User: The target is an iron-sulfur cluster biosynthesis family protein from Paraliobacillus, possibly one domain of it.

Target sequence: MNLTITEIAVEKLKALNTHNQNYLVLLYDNDGCDCSVSGIPTIRFSNNRKEKDNDVTCTEFDVIVDSFHEMFFESEVKLDFIGNVFRLSSPAGMLNPVISRKTVIKEVLA

Starting antibody Fv: VH: EVQLVESGGGLVQPGGSLRLSCAASGFTFSAVLAHWVRQAPGKGLEWVAYIIFSLGRTSYADSVKGRFTISADTSKNTAYLQMNSLRAEDTAVYYCARSDLSYELALVYWGQGTLVTVSS VL: DIQMTQSPSSLSASVGDRVTITCRASQSIGYLLAWYQQKPGKAPKLLIYSVSDLASGVPSRFSGSRSGTDFTLTISSLQPEDFATYYCQQISKNSYTFGQGTKVEIK

Predicted structure:
Amino acid sequence: MNLTITEIAVEKLKALNTHNQNYLVLLYDNDGCDCSVSGIPTIRFSNNRKEKDNDVTCTEFDVIVDSFHEMFFESEVKLDFIGNVFRLSSPAGMLNPVISRKTVIKEVLA
Amino acid sequence: EVQLVESGGGLVQPGGSLRLSCAASGFTFSAVLAHWVRQAPGKGLEWVAYIIFSLGRTSYADSVKGRFTISADTSKNTAYLQMNSLRAEDTAVYYCARSDLSYELALVYWGQGTLVTVSS
Amino acid sequence: DIQMTQSPSSLSASVGDRVTITCRASQSIGYLLAWYQQKPGKAPKLLIYSVSDLASGVPSRFSGSRSGTDFTLTISSLQPEDFATYYCQQISKNSYTFGQGTKVEIK
Repeated sequence: MNLTITEIAVEKLKALNTHNQNYLVLLYDNDGCDCSVSGIPTIRFSNNRKEKDNDVTCTEFDVIVDSFHEMFFESEVKLDFIGNVFRLSSPAGMLNPVISRKTVIKEVLA
Repeated sequence: EVQLVESGGGLVQPGGSLRLSCAASGFTFSAVLAHWVRQAPGKGLEWVAYIIFSLGRTSYADSVKGRFTISADTSKNTAYLQMNSLRAEDTAVYYCARSDLSYELALVYWGQGTLVTVSS
Repeated sequence: DIQMTQSPSSLSASVGDRVTITCRASQSIGYLLAWYQQKPGKAPKLLIYSVSDLASGVPSRFSGSRSGTDFTLTISSLQPEDFATYYCQQISKNSYTFGQGTKVEIK
């Protein structure tokens, strides 16, 4: 799996990583309301690499994904920053149209 | 408690169609995939298809690709299997199952199965 | 497509025996493996997920392990309720391929 990050998104990610987290994590986030079966692919900074995590090819960051969550993504994934939010997409279509800065640093805020 | 109930099985002639349903009760939000798994009489388990409820993304075994369609209605917590161009080798008990994030997407919840018989 | 080769296809054992069942994956699958138990006329039941993690309510006599692409289910002391058919399953990528099963019978 490959993650391509646009130049503007790299700049915004570096600016957000004030606590120098070691990894950028691709994950399927199911922390929604308890009214339906839901979830969405997303990204987050973390220091926690687990034995079950796989590396994701990326030039600018050390990127990981839980091996069980790879099925929620495509082989090629792109991260962009447009309209003050991050966007996660693939050649097959949009994976997550709105990833807030707070989502990216959620582990730091917790 | 999570319970899965299959319906729609029966006797059908070769070339015919059937639609299976799988309704879930005792809902858990972490049970994010629905699956169909079949077992021919006296044979082993064969995975048929899955759907990711929130994303609508599907996957199929090669043996059913182009003939079967899995779908879901998230508001009803129900999955469906449309089976077209049925063949004798499709004769099996069809189980629905759910994979759950808390169990690393293993098939933790199972129905009791519905029999599909394809015979002339 | 990833194939799971399960062995033996059947075995006979007595209550109290140590039973070992093996699955080999055709390629590396890491931790993406589960084990199921099925009794006649019943739906399968999850025993072990992620190679070695016991599902809720599963007795500690069941264990799982991995060496490379070889996966092992062990029953340390077989009980009367353990006579059943056992399946491994890989869950990597976009498929959920089962092994062909191992029937554990009374000797």

Where is the site?

Advisor: It centres on a helical stretch bearing target Phe68, Met71 and Phe72, with Tyr28 and several loops nearby. Structures and binding outcomes alike are computed, and no experiment supports them. Numbering is sequential along each chain. Antibody residues are marked heavy or light; the rest are the target's.

User: What does heavy Phe29→Ser + heavy Glu104→Asp + light Leu32→Lys do?

Advisor: It comes out ahead in the prediction and becomes the parent. Heavy Ser29 gives up loop packing, but heavy Asp104 gains a salt bridge to Lys52. Light Lys32 keeps leucine's contacts, pairs with Glu70 and hydrogen-bonds to the Ser67 backbone. Better charge matching may explain the gain.

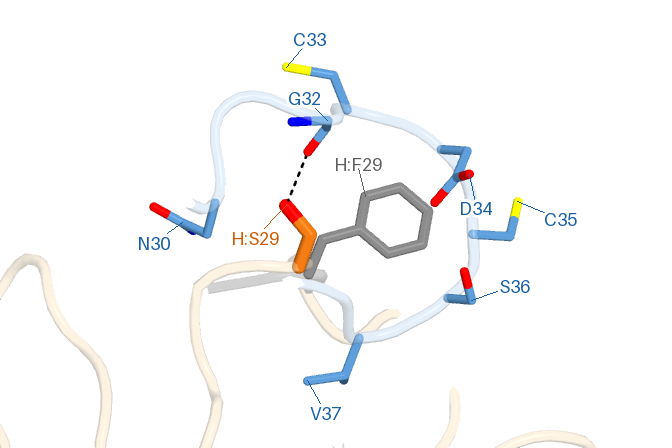
Heavy Phe29→Ser, old side chain gray and new orange, with target residues including Asn30, Asp34 and Ser36 in blue. In every panel, a dashed line is a polar contact in that particular model; a bond that most other predictions lack is treated as absent in the text.

User: And heavy Val32→Lys + heavy Arg57→Leu + heavy Leu105→Met?

Advisor: This mutant falls far behind the parent. Heavy Lys32 adds hydrogen bonds, but heavy Leu57 loses arginine's links to Glu74 and the Met71 backbone, and heavy Met105 leaves Phe68. Those losses may outweigh the additions.

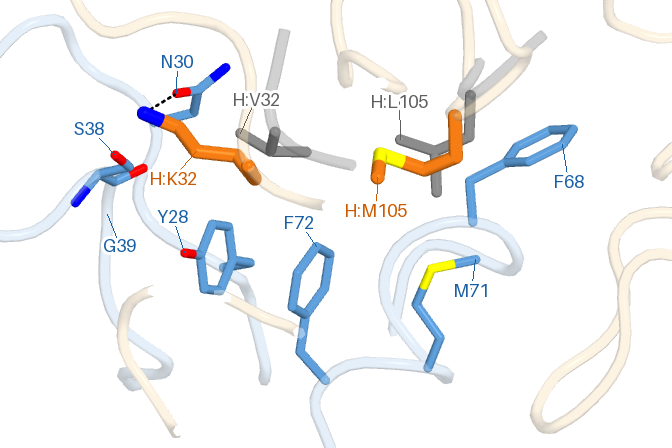
Heavy Val32→Lys + heavy Leu105→Met near target Tyr28, Met71 and Phe72.

User: How about heavy Tyr50→Val + heavy Leu101→Met?

Advisor: The prediction puts it far behind. Heavy Val50 seems too short to reach Met71 as tyrosine does, while heavy Met101 trades Asn30 for His69. Either could be responsible.

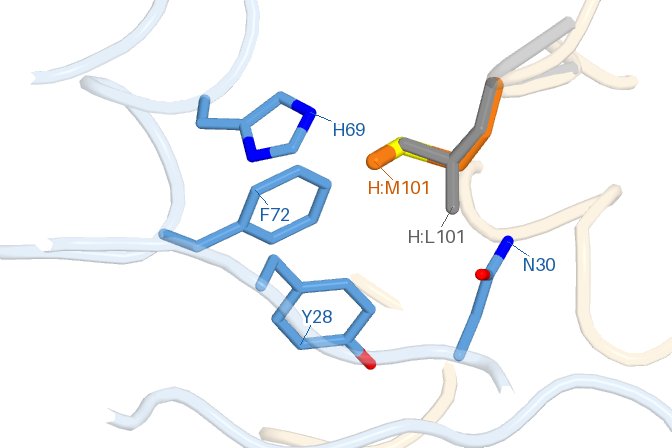
Heavy Leu101→Met with target Tyr28, Asn30, His69 and Phe72.

User: What of heavy Phe53→Gly + heavy Leu55→Phe + heavy Leu101→Phe?

Advisor: It trails by a wide margin. Heavy Gly53 replaces packing against Val37 with a backbone hydrogen bond, and heavy Phe101 adds His69. Heavy positions 55 and 32 both lose Phe72, suggesting this combination disturbs the fit around it.

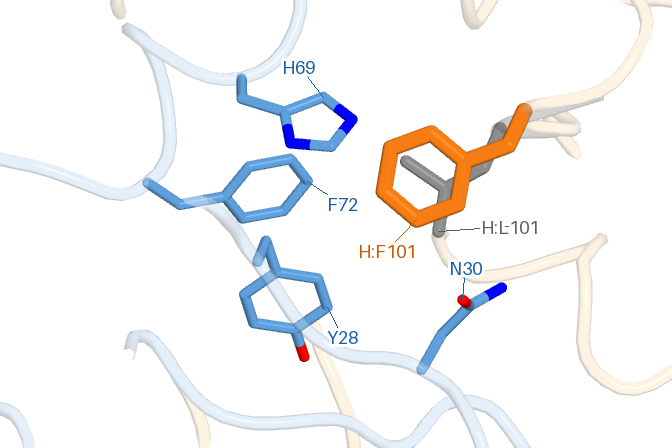
Heavy Leu101→Phe beside target Tyr28, His69 and Phe72.

User: Heavy Val32→Ser + light Tyr96→Arg?

Advisor: That pair lands far behind. Small, polar heavy Ser32 loses valine's contacts with Tyr28, Val37 and Phe72, a plausible cause. Light position 96 only grazes Met71 either way, though light Lys32 also loses its salt bridge.

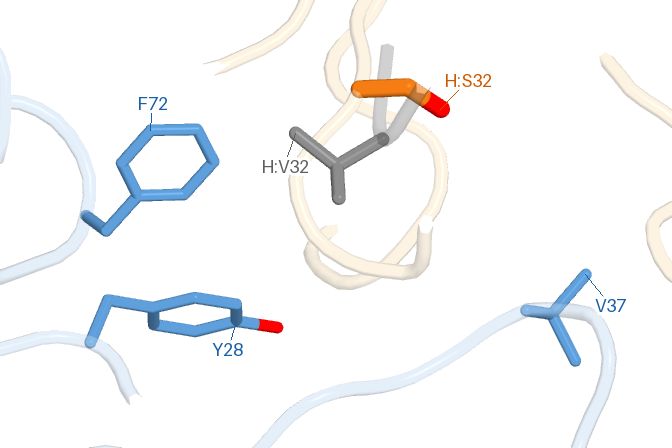
Heavy Val32→Ser with target Tyr28, Val37 and Phe72.

User: What happens with heavy Ala31→Gly + heavy Leu105→Ala + light Asp53→Tyr?

Advisor: It comes out far behind in the prediction. Heavy Leu105 covers Phe68, Met71 and Phe72, whereas alanine merely brushes Met71, probably leaving a hydrophobic gap. Light Tyr53 touches Lys52 but cannot form aspartate's salt bridge. Heavy position 31 stays marginal.

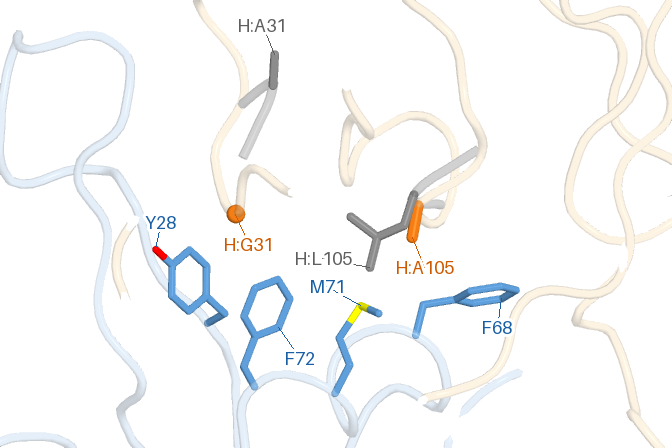
Heavy Leu105→Ala + heavy Ala31→Gly near target Tyr28, Phe68, Met71 and Phe72.

User: And light Tyr31→Ala + light Ser50→Thr?

Advisor: This one falls behind. Without the ring, light position 31 loses Glu51, Lys52 and most contact with Phe68. Light Thr50 keeps Phe68, but Lys52 loses its bonds to light positions 50 and 53.

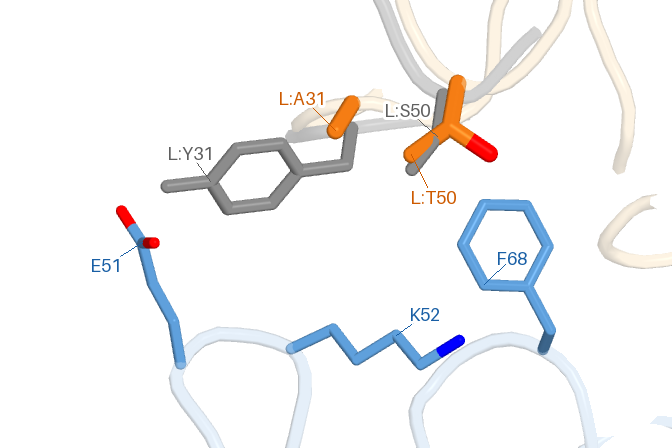
Light Tyr31→Ala + light Ser50→Thr with target Glu51, Lys52 and Phe68.

User: How does heavy Ser29→Met + heavy Ile52→Leu + light Tyr31→Glu fare?

Advisor: It ends up far behind. Heavy Met29 gains packing against Val37 and Ser38, and heavy Leu52 retains Phe72. Light Glu31, however, replaces aromatic contacts with a negative charge near Glu51, which probably repels it.

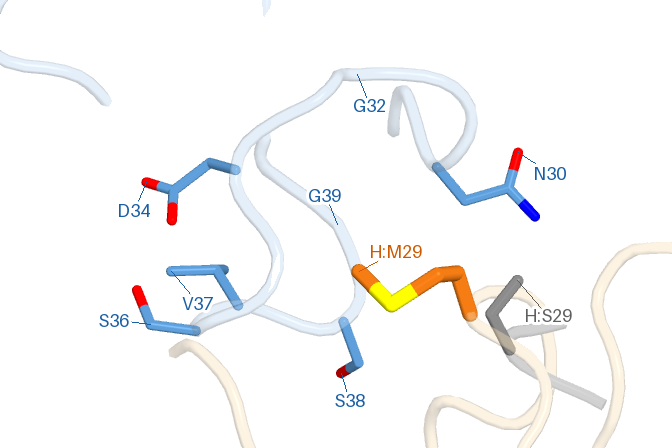
Heavy Ser29→Met near target Ser36, Val37 and Ser38.

User: Heavy Val32→Pro + light Tyr31→Trp?

Advisor: The prediction places this mutant ahead, making it the parent. Heavy Pro32 keeps Tyr28 and Phe72 while releasing Val37, and neighbouring heavy Ala31 gains a backbone hydrogen bond to Ser36. Light Trp31 retains tyrosine's packing partners without its hydrogen bond. Proline may steady the loop and tryptophan may cover more surface, but neither mutation is tested alone.

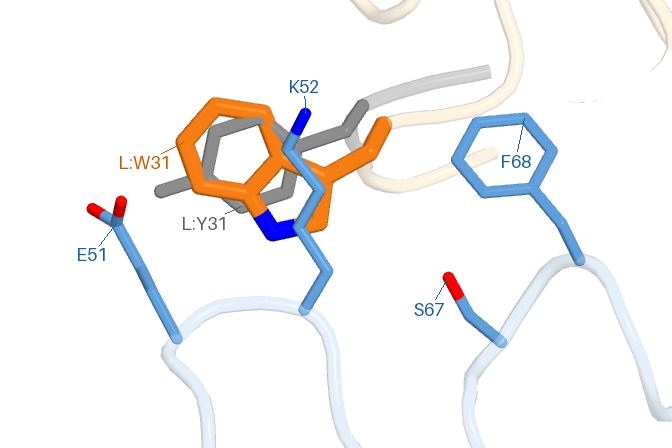
Light Tyr31→Trp beside target Glu51, Lys52 and Phe68.

User: What about heavy Ser54→Tyr + heavy Leu55→Tyr + light Ile91→Val?

Advisor: It comes out about level, so the parent stays. Heavy Tyr54 swaps a hydrogen bond to Tyr28 for one to the Leu95 backbone and lies against Tyr28, Ile40 and Pro41. Heavy Tyr55 trades Pro41 for Leu95 and bonds to the Phe72 backbone, while light Val91 reaches Phe68. Extra contacts need not improve predicted binding.

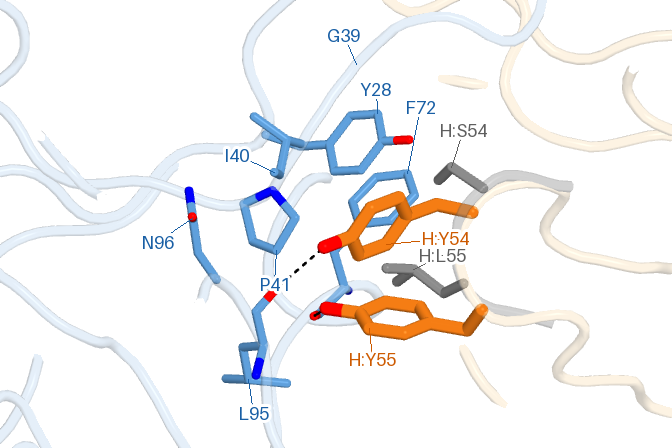
Heavy Ser54→Tyr + heavy Leu55→Tyr with target Tyr28, Pro41, Phe72 and Leu95.

User: Heavy Phe27→Glu + light Lys32→Val + light Asp53→Trp?

Advisor: This mutant drops far behind. Heavy Glu27 leaves Ser36. Light Val32 keeps Phe68 but loses Ser67 and the Glu70 salt bridge, and light Trp53 abandons Lys52. Breaking both charge pairs probably contributes.

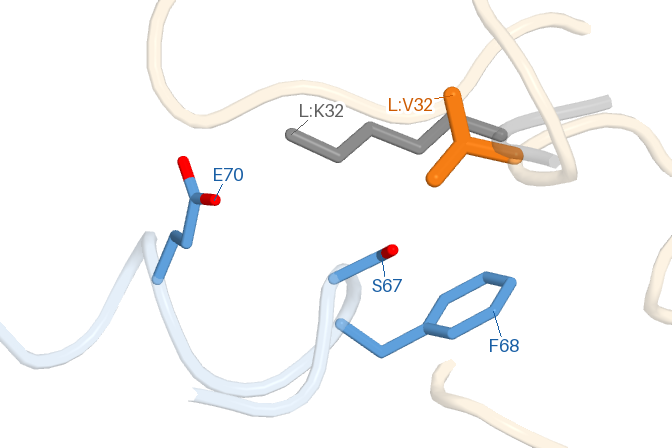
Light Lys32→Val with target Ser67, Phe68 and Glu70.

User: And just heavy Ser54→Tyr + heavy Leu55→Tyr?

Advisor: The prediction is roughly level, leaving the parent unchanged. The backbone bonds to Leu95 and Phe72 appear again, perhaps offset by losing serine's bond to Tyr28.

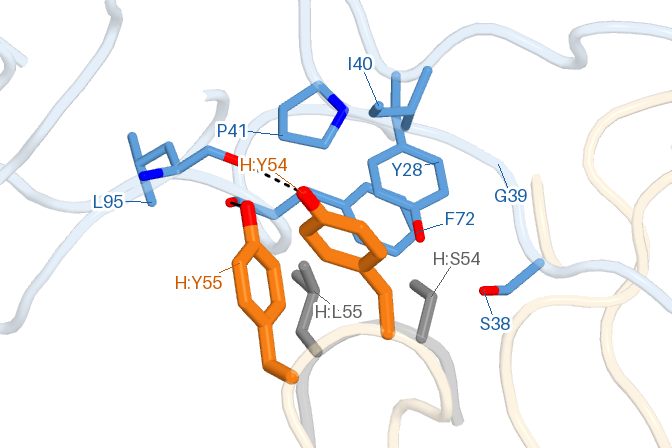
Heavy Ser54→Tyr + heavy Leu55→Tyr near target Ile40, Pro41, Phe72 and Leu95.

User: What does heavy Arg98→Thr + light Lys93→Val do?

Advisor: It comes out behind. Heavy Arg98 only skims Ser36 and Val37, so threonine loses little directly. Light Val93 touches Glu70 and Met71 but lacks lysine's bonds to Glu74 and the Phe73 backbone, the likelier cost.

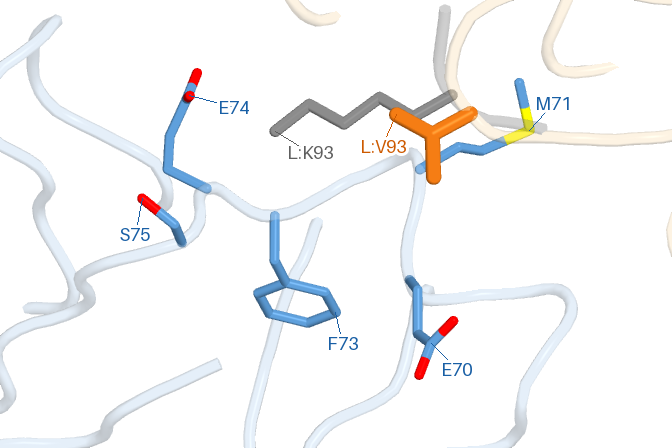
Light Lys93→Val with target Glu70, Met71, Phe73 and Glu74.

User: And heavy Ile52→Gln + heavy Arg98→Leu + light Lys93→Ile?

Advisor: The prediction leaves it far behind. Light Ile93 forfeits the same polar bonds, and heavy Leu98 makes no lasting contact. Heavy Gln52 still meets Phe72, but heavy Leu33 and heavy Leu55 no longer do, suggesting a loosened hydrophobic cluster.

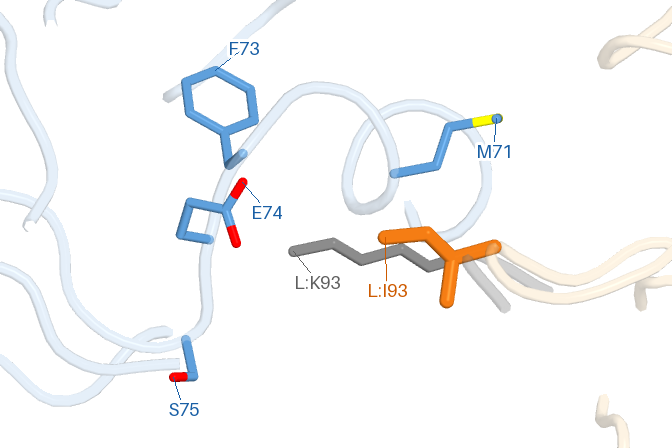
Light Lys93→Ile beside target Met71, Phe73 and Glu74.

User: How about heavy Ser30→Val + heavy Ser54→Tyr + heavy Leu55→Tyr?

Advisor: This mutant comes out ahead and becomes the parent. The tyrosines repeat their packing and backbone bonds. Since they are level on their own, heavy Val30 appears to tip the balance alongside them. It touches Asn30 just as serine does, so its own contacts don't explain why. The loop may shift, as heavy Phe27 and heavy Ala31 both move from Ser36 to Val37.

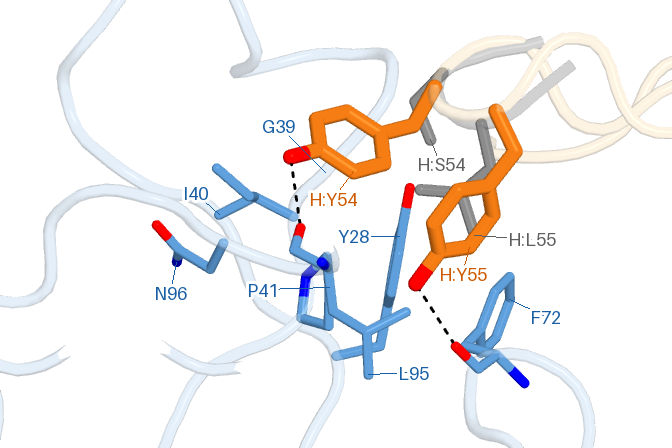
Heavy Ser54→Tyr + heavy Leu55→Tyr with target Ile40, Pro41, Phe72 and Leu95.

User: Heavy Ser29→Pro + heavy Leu105→Glu?

Advisor: It falls far behind. Heavy position 29 stays peripheral, while heavy Glu105 loses Met71 and heavy Tyr55 loses its packing against Phe72. A charge probably suits this hydrophobic patch poorly.

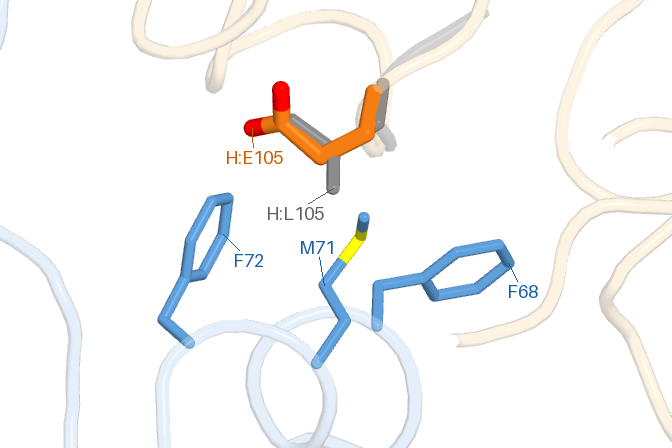
Heavy Leu105→Glu with target Phe68, Met71 and Phe72.

User: Which design is best overall?

Advisor: The last parent, far ahead of the start in the prediction. It carries heavy Phe29→Ser + Ser30→Val + Val32→Pro + Ser54→Tyr + Leu55→Tyr + Glu104→Asp, and light Tyr31→Trp + Leu32→Lys.

Final antibody Fv: VH: EVQLVESGGGLVQPGGSLRLSCAASGFTSVAPLAHWVRQAPGKGLEWVAYIIFYYGRTSYADSVKGRFTISADTSKNTAYLQMNSLRAEDTAVYYCARSDLSYDLALVYWGQGTLVTVSS VL: DIQMTQSPSSLSASVGDRVTITCRASQSIGWKLAWYQQKPGKAPKLLIYSVSDLASGVPSRFSGSRSGTDFTLTISSLQPEDFATYYCQQISKNSYTFGQGTKVEIK

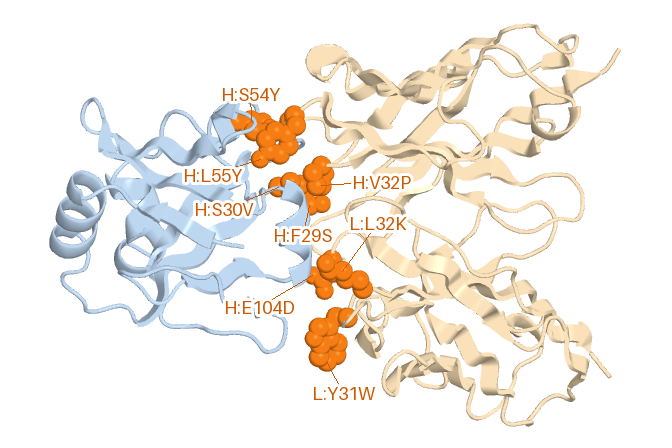
The final complex, target pale blue and antibody pale orange, with side chains that differ from the start as orange spheres.

User: What does this target want from a binder?

Advisor: The predictions favor hydrophobic cover over Tyr28, Met71 and Phe72, supplied on the heavy chain by Pro32, Leu33, Tyr50, Ile52, Leu101 and Leu105. They also favor an aromatic ring at light position 31 beside Phe68, and tyrosines at heavy positions 54 and 55 together with heavy Val30.

Around that core they favor complementary charges: light Lys32 for Glu70, heavy Arg57 and light Lys93 for Glu74, and heavy Asp104 and light Asp53 for Lys52.

They disfavor breaking those pairs, shrinking or charging heavy position 105, making heavy position 32 polar, or putting an acid beside Glu51. Because the mutations come in groups, these single-position preferences remain inferences.